The binder covers a patch of the target made of an exposed β-strand, the helical segments beside it and several surrounding loops. That target is the rRNA small subunit methyltransferase F RNA-binding PUA-like domain-containing protein from an Acidobacteriota bacterium, and the binder is an 82-residue minibinder. All structures and outcomes here are computed predictions, untested by experiment.

Target sequence: MKHLPFIEIDGEPYARWWRDRFDPENDPFLRMRFYQRGRAKIWVGTAGIANLRSTRTDAVGIHLLRIGGRFWKPTSAGIVAFGGSARASVIDLDRHETVKFLAGEDVRLAKDDVRREVLPRGFIAVRYHGVAIGCAEWHGGEVVTSLIPKNQRIKKIDL

Starting binder sequence: MSEYYEVEKGDIVFVIPSKKIAEKFKEILKNFKNSTEVINAFKSGITLVEKVNDGGKSVNFEIKLYKEDGIYKFEAEEVEEE

Predicted complex (target, then binder):
Amino acid sequence: MKHLPFIEIDGEPYARWWRDRFDPENDPFLRMRFYQRGRAKIWVGTAGIANLRSTRTDAVGIHLLRIGGRFWKPTSAGIVAFGGSARASVIDLDRHETVKFLAGEDVRLAKDDVRREVLPRGFIAVRYHGVAIGCAEWHGGEVVTSLIPKNQRIKKIDL
Amino acid sequence: MSEYYEVEKGDIVFVIPSKKIAEKFKEILKNFKNSTEVINAFKSGITLVEKVNDGGKSVNFEIKLYKEDGIYKFEAEEVEEE
């Protein structure tokens, strides 16, 4: 089986995009390295993922961003891994909303929902009880679109 | 040139220098619902020990998932017991 290599890249454009979007309390990528796999996937990982030299520490990488489209798109895994300190572009969900979100279903905000006053359009981080749980998209209407990938959705969850 | 094996769970890739460990870890990862559960395991810090009795001998795999100094770290090794 062939796969595209991880190629280490300058992470500053992607870290800056993340800071501008989510205004994190601390640098979430401190001591992490950035990699590209193919044309469209930005990964954050340990030093060994592209140059395997450790005898006891195995390498791990987390897919952060897709950059191949018109807009850069954070992954839900990236938000869970690195979005916990976000201060901007964040929505807090209640229990019922979280169940729908994790199942990949739309979350609806009433017209008078105060959260609509502070949310920007585009990709947002989703939290439940202060914990980042994934990525969503919102465009100013009643619908928050879950971006949990099909193969990662949880159909039955006990919160 | 060393052989390395990729094991993935959703948006996470593990690169492991041992086929035996990679195959066992792939089985263990089936116990996680998705990559979010794996990331949360890193954040909590877990150690998994799996015992396999193969032909009267006990073989242990010790796997650690943890986050240290902002770095997501994975360690896996086979440890002989008894």
């Amino acid at each position: 089986m062939k796969h595209l290599p991880f190629i280490e890249i300058d992470g500053e454009p992607y870290a800056r995009w993340w800071r501008d979007r989510f205004d994190p309390e601390n640098d979430p990528f401190l001591r992490m390295r950035f990699y590209q796999r193919g044309r469209a996937k930005i990964w954050v990982g340990t030093a060994g993922i592209a140059n395997l030299r450790s005898t006891r520490t195995d390498a791990v990488g987390i897919h952060l961003l897709r950059i191949g489209g018109r807009f850069w798109k954070p992954t839900s895994a990236g938000i869970v891994a690195f979005g916990g300190s976000a201060r901007a572009s964040v929505i807090d969900l209640d229990r019922h909303e979280t169940v729908k979100f994790l199942a990949g279903e739309d979350v609806r905000l009433a017209k008078d929902d105060v959260r609509r006053e502070v949310l920007p359009r585009g990709f947002i981080a989703v939290r439940y009880h202060g914990v980042a749980i994934g990525c969503a998209e919102w465009h100013g209407g009643e619908v928050v679109t879950s971006l949990i990938p099909k193969n990662q959705r949880i159909k039955k969850i006990d919160l | 040139m060393s052989e390395y094996y990729e094991v993935e769970k959703g948006d996470i890739v593990f690169v492991i220098p041992s086929k035996k460990i990679a195959e066992k870890f792939k089985e263990i990862l089936k116990n996680f619902k998705n990559s979010t559960e794996v990331i949360n395991a890193f954040k909590s810090g877990i150690t998994l020990v799996e015992k396999v009795n193969d032909g009267g001998k006990s073989v242990n795999f010790e796997i650690k998932l943890y986050k240290e100094d902002g770095i997501y770290k994975f360690e896996a090794e086979e440890v002989e017991e008894e």

At the start, binder strand 2 pairs with the target's A59 and G61, helix 2 lies against the target's A77, V80 and A81, and strand 5 reaches the target's I62 and F82. Edits always name binder residues. Each mutant is compared with the template, the best design so far.

What happens when G10H, V13M and F74W are made together? Loop residue G10 grazes the target's Q152. V13, in strand 2, packs on the target's F6 and W43 and forms a backbone hydrogen bond with its G61, while F74, in strand 5, rests on the target's D58.

Result: The combination is predicted to be neutral, and the template stays. H10 packs on Q152, M13 keeps valine's contacts, and W74 shifts to the target's R56, hydrogen-bonding to its backbone. Contacts elsewhere both form and break, so gains and losses may cancel.

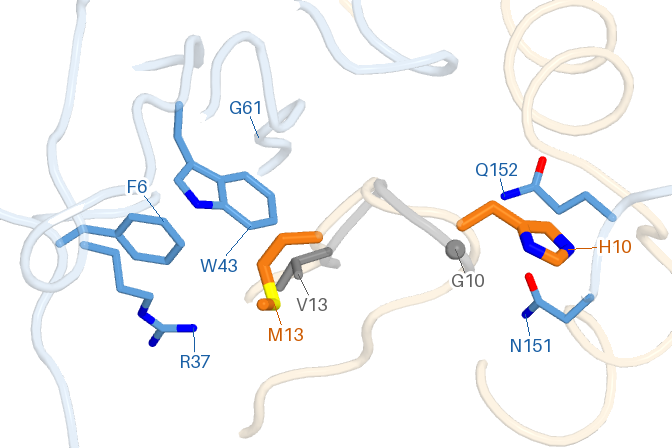
V13M and G10H near the target's F6, W43, G61 and Q152, with old side chains gray, new ones orange and target residues blue. In every panel, a dashed line is a polar contact in that particular model; the text goes by what most predictions agree on, which may be fewer bonds.

How does the binder respond to Y4E with D11Y? Both sit in loops. Y4 packs on the target's L52 and hydrogen-bonds to its backbone. D11 hydrogen-bonds to the target's H63, pairs with it backbone to backbone and touches the target's A77.

Result: The pair is predicted to impair binding severely and is discarded. The mutant has no reliable placement on the target. Glutamate may be a poor substitute for a ring against leucine, or tyrosine may crowd H63, but the effects cannot be separated.

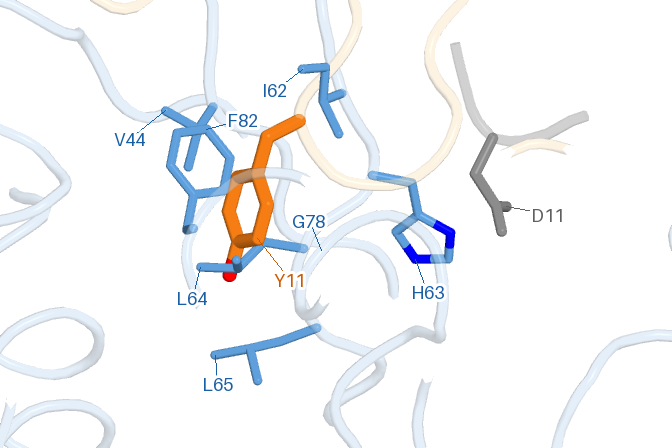
D11Y, laid onto the template's pose, near the target's I62, H63 and F82.

What does Y72F do? This strand 5 tyrosine packs on the target's I62, A81 and F82 and hydrogen-bonds to the backbone of A81.

Result: Predicted binding hardly changes, so Y72 stays. F72 loses the hydrogen bond but keeps the packing and also reaches the target's V60. The ring probably matters more than the hydroxyl in this hydrophobic patch.

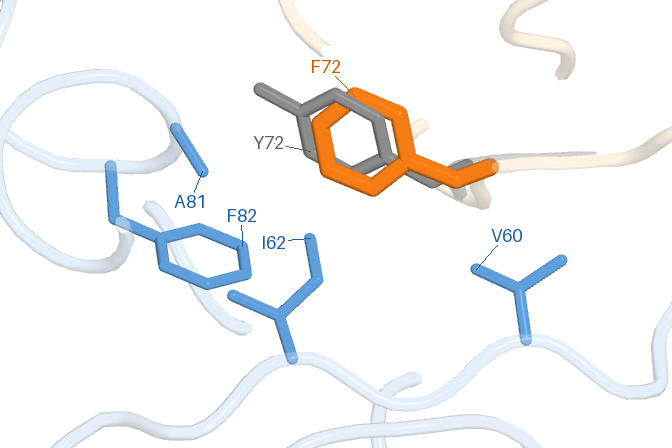
Y72F among the target's V60, I62, A81 and F82.

What is the effect of P17A? The proline lies in the loop after strand 2 and only brushes the target's D58.

Result: This edit is predicted to improve binding, and it enters the template. A17 merely skims the target's T57, so side-chain contacts do not explain the gain. Replacing proline frees the backbone and restores an amide hydrogen, which may help the loop settle against the target.

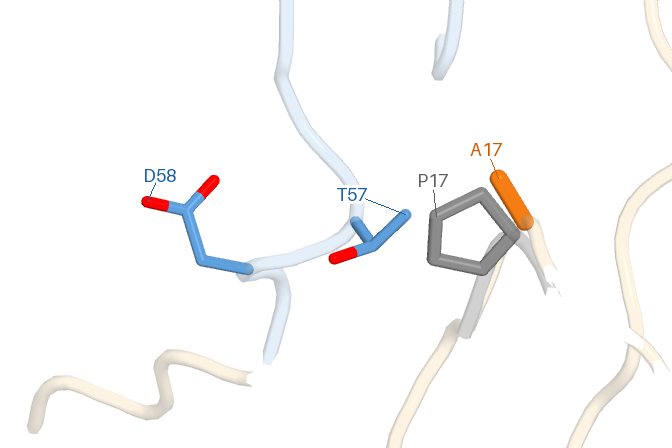
P17A beside the target's T57 and D58.

How does A76L fare? A76, in strand 5, makes marginal contact with the target's R56.

Result: The edit is predicted to be neutral and is not kept. L76 packs on the target's D58, but a charged loop residue probably offers leucine little hydrophobic surface to bury.

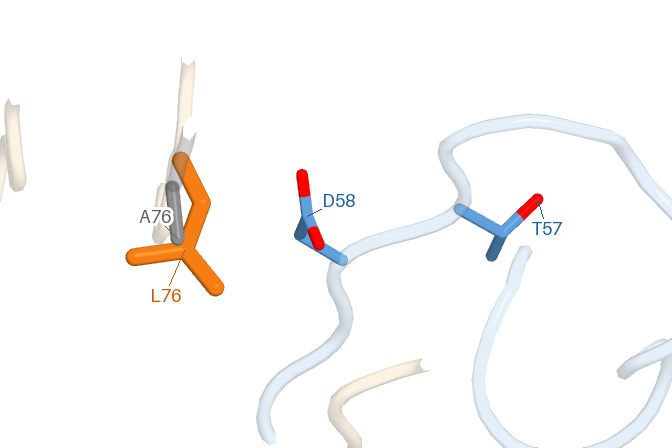
A76L near the target's T57 and D58.

What follows from V15Q? In strand 2, V15 packs on the target's I49 and L52 and pairs through its backbone with the target's A59.

Result: Binding is predicted to stay about the same, and valine remains. Q15 preserves the strand pairing and the contact with I49, loses L52, and hydrogen-bonds to the I49 backbone. The polar bond may offset the lost packing.

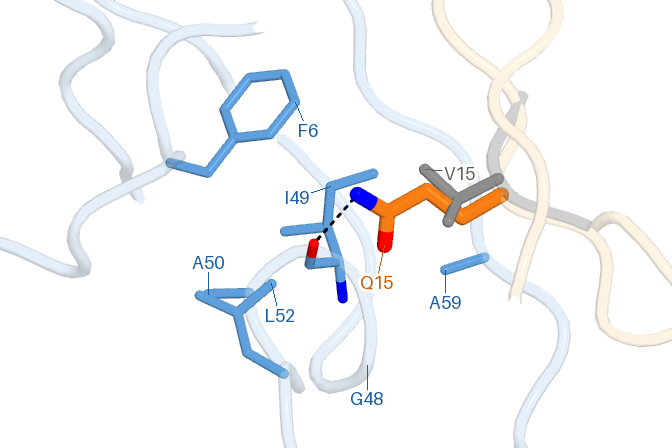
V15Q with the target's I49, L52 and A59.

What do I12L, F74R and E75H do together? I12, in strand 2, lightly touches the target's W43 and V60 through I62. In strand 5, F74 packs on the target's D58 and V60, and E75 grazes D58.

Result: This mutant is predicted to be strongly deleterious and is dropped. No dependable complex emerges. Arginine could in principle pair with D58, but it removes an aromatic ring from beside V60 and may disturb the binder's own packing. Either of the other edits could also be responsible.

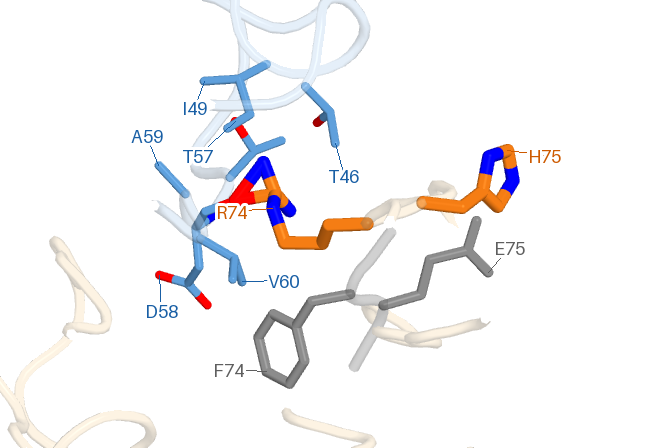
F74R and E75H near the target's T57, D58, A59 and V60.

How does D69G affect the interface? D69, in the loop before strand 5, forms a salt bridge with the target's R31.

Result: A neutral effect is predicted, leaving the template unchanged. G69 retains only faint contact with the target's L30 and R31. The salt bridge seems to add little, as is common where water competes for both charges.

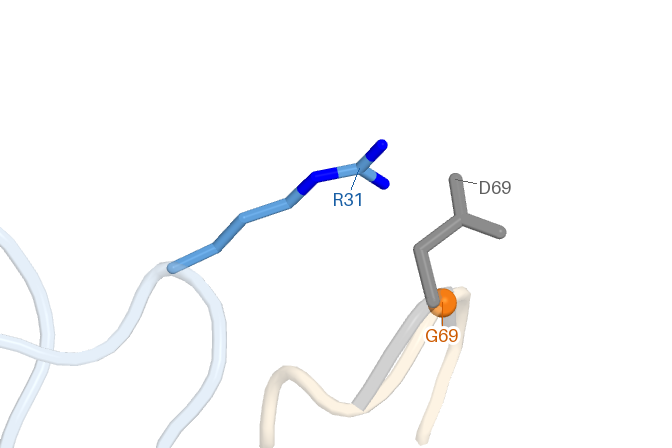
D69G beside the target's R31.

What comes of combining E6M, I39R and K43I? E6, in strand 1, packs on the target's H3 and forms a salt bridge with its R37. In helix 2, I39 packs on the target's A77, V80 and A81, and K43 hydrogen-bonds to the V80 backbone.

Result: These edits are predicted to impair binding greatly, and none is kept. The binder's position becomes uncertain. Arginine against a nonpolar patch is a plausible cause, although the mutant also gives up the salt bridge and the lysine's hydrogen bond.

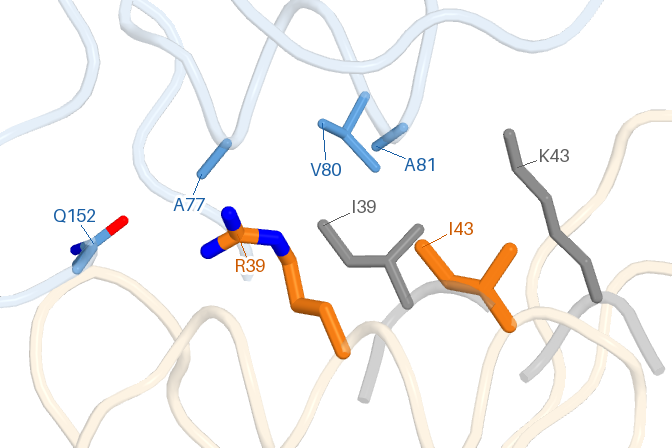
I39R and K43I near the target's A77, V80 and A81.

What about E75R with A76E? These strand 5 neighbors have only glancing contacts, E75 with the target's D58 and A76 with its R56.

Result: The prediction is strongly deleterious, so the template stands. Although the new charges look complementary to D58 and R56, no convincing bound arrangement appears. The slight original contacts do not explain this. Both mutants that replace E75 fare badly, but neither tests it alone.

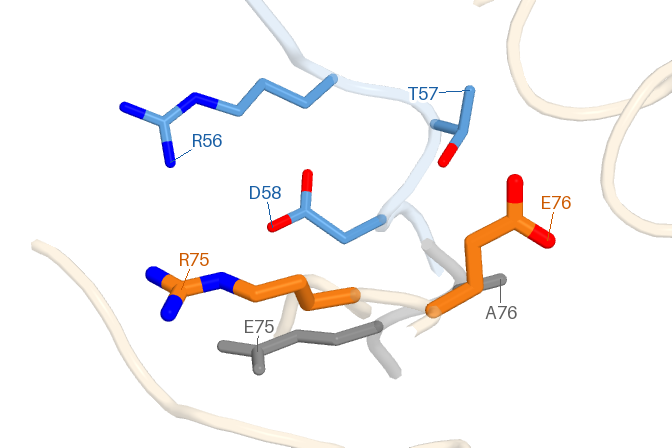
A76E and E75R, laid onto the template's pose, near the target's R56, T57 and D58.

How do V15M and T36S perform together? V15 packs on the target's I49 and L52 while pairing with its A59, and T36, in helix 2, packs on the target's V80.

Result: The pair is predicted to be beneficial, and both edits join the template. M15 and S36 keep the same partners as the residues they replace. Flexible, nonpolar methionine may fit I49 and L52 more closely, but the contacts do not show which edit helps.

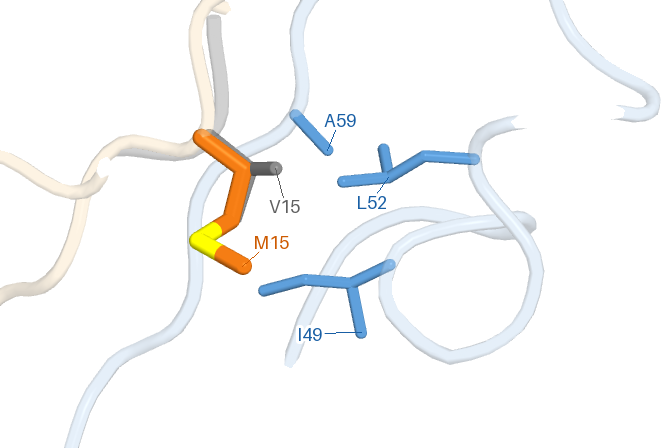
V15M with the target's I49, L52 and A59.

What happens with G10E, N40Q and T47S? G10 grazes the target's Q152, and N40, in helix 2, grazes its V80. T47, in strand 3, has no consistent target contact.

Result: Binding is predicted to improve, and all three are carried forward. E10 packs on Q152, Q40 reaches lightly toward the target's V131 and A132, and S47 stays clear. Binder K43 also gains packing on the target's A81. A wider interface rim may help, but no edit can be singled out, and histidine at position 10 also reached Q152 in a neutral mutant.

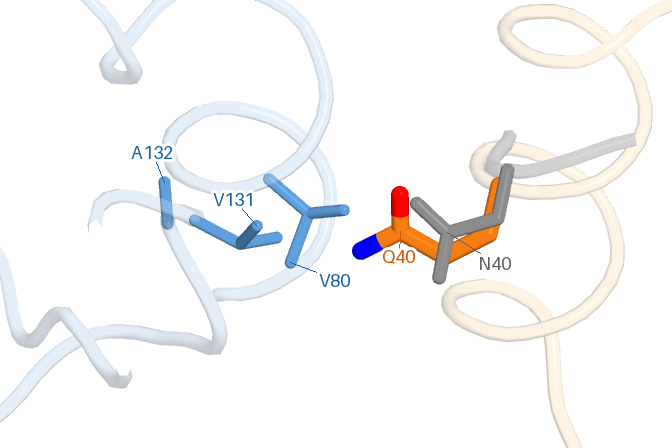
N40Q near the target's V80, V131 and A132.

What does K43F do alone? The helix 2 lysine hydrogen-bonds to the backbone of the target's V80 and packs on its A81.

Result: The edit is predicted to impair binding sharply, so lysine stays. F43 still packs on A81 but cannot make the hydrogen bond, and binder F42 loses contact with the target's V60. The rigid ring may shift how helix 2 sits in this template.

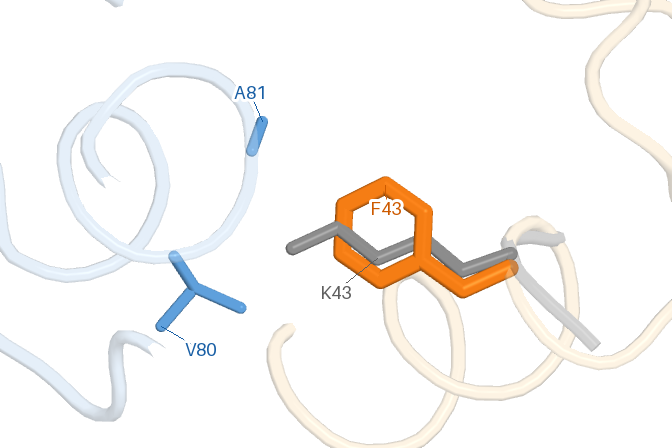
K43F beside the target's V80 and A81.

What if K43F is accompanied by I71V and Y72F? K43 again starts against the target's V80 and A81. In strand 5, I71 packs on the target's R31, while Y72 packs on its M32, I62, A81 and F82 and hydrogen-bonds to the A81 backbone.

Result: Together they are predicted to be neutral, and the template is retained. F43 packs on A81, V71 touches R31 and M32, and F72 keeps the tyrosine's packing. The lysine's hydrogen bond is therefore not indispensable. Trimming the strand 5 side chains may make room for F43, though the contacts do not establish this.

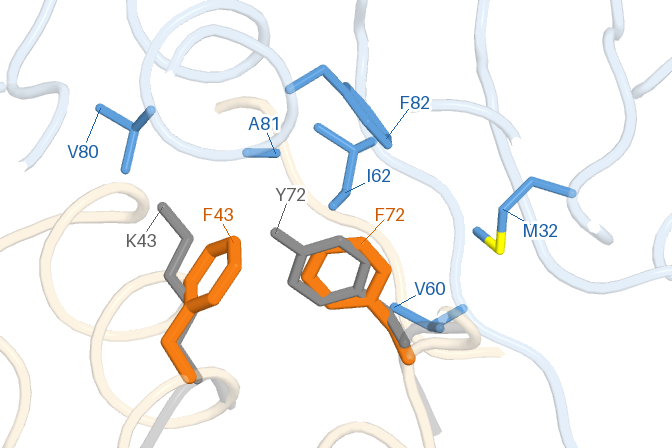
Y72F and K43F among the target's M32, I62, V80, A81 and F82.

How does K43F fare with K51R? K43 contacts the target's V80 and A81, whereas K51, in strand 3, has no lasting target contact.

Result: A large loss of binding is predicted, and the mutant is set aside. R51 remains off the interface, and F43 moves to the target's V131. Binder M15 loses the target's L52, and Y4 loses a hydrogen bond to the target's T55. Despite new contacts elsewhere, F43 again appears to fit poorly while I71 and Y72 are present.

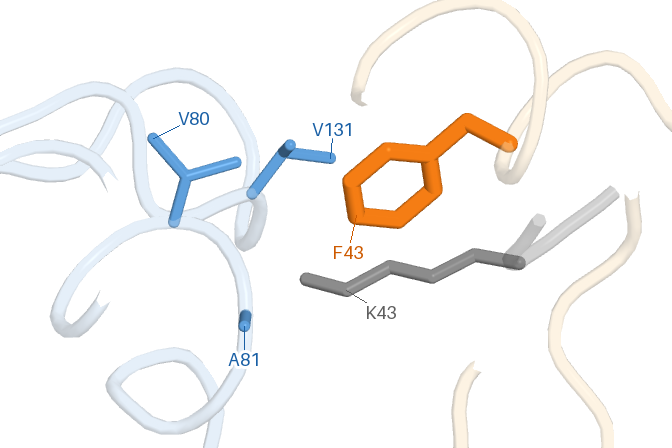
K43F near the target's V80, A81 and V131.

The best design overall carries G10E, V15M, P17A, T36S, N40Q and T47S. It is predicted to bind far better than the starting design, with a confidently modelled interface in which the backbone of binder A17 hydrogen-bonds to the target's D58.

Final binder sequence: MSEYYEVEKEDIVFMIASKKIAEKFKEILKNFKNSSEVIQAFKSGISLVEKVNDGGKSVNFEIKLYKEDGIYKFEAEEVEEE

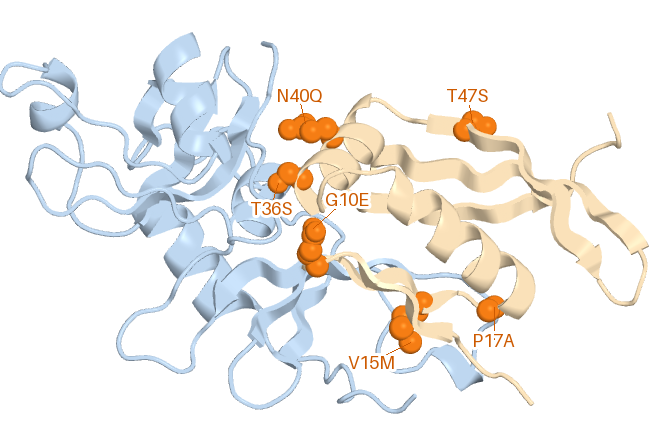
The whole final complex, with the target pale blue, the binder pale orange and side chains that differ from the start as orange spheres.

For this target, the predictions favor a binder whose backbone pairs with the target's A59, G61 and H63 through positions 15, 13 and 11. Nonpolar side chains suit position 13 against the target's F6 and W43, position 15 against its I49 and L52 (where glutamine is also tolerated), and position 39 against its A77, V80 and A81. An aromatic ring fits at position 72 against the target's I62 and F82, with the hydroxyl optional. Alanine is preferred to proline at position 17 and lysine is the safest choice at 43, while the salt bridge from position 69 appears dispensable.

The predictions argue against K43F without accompanying strand 5 edits. They also suggest keeping Y4, E6, D11, I39, E75 and an aromatic residue at 74, and avoiding new charges on nonpolar patches or at positions 74 to 76, although that evidence comes only from mutants with several edits.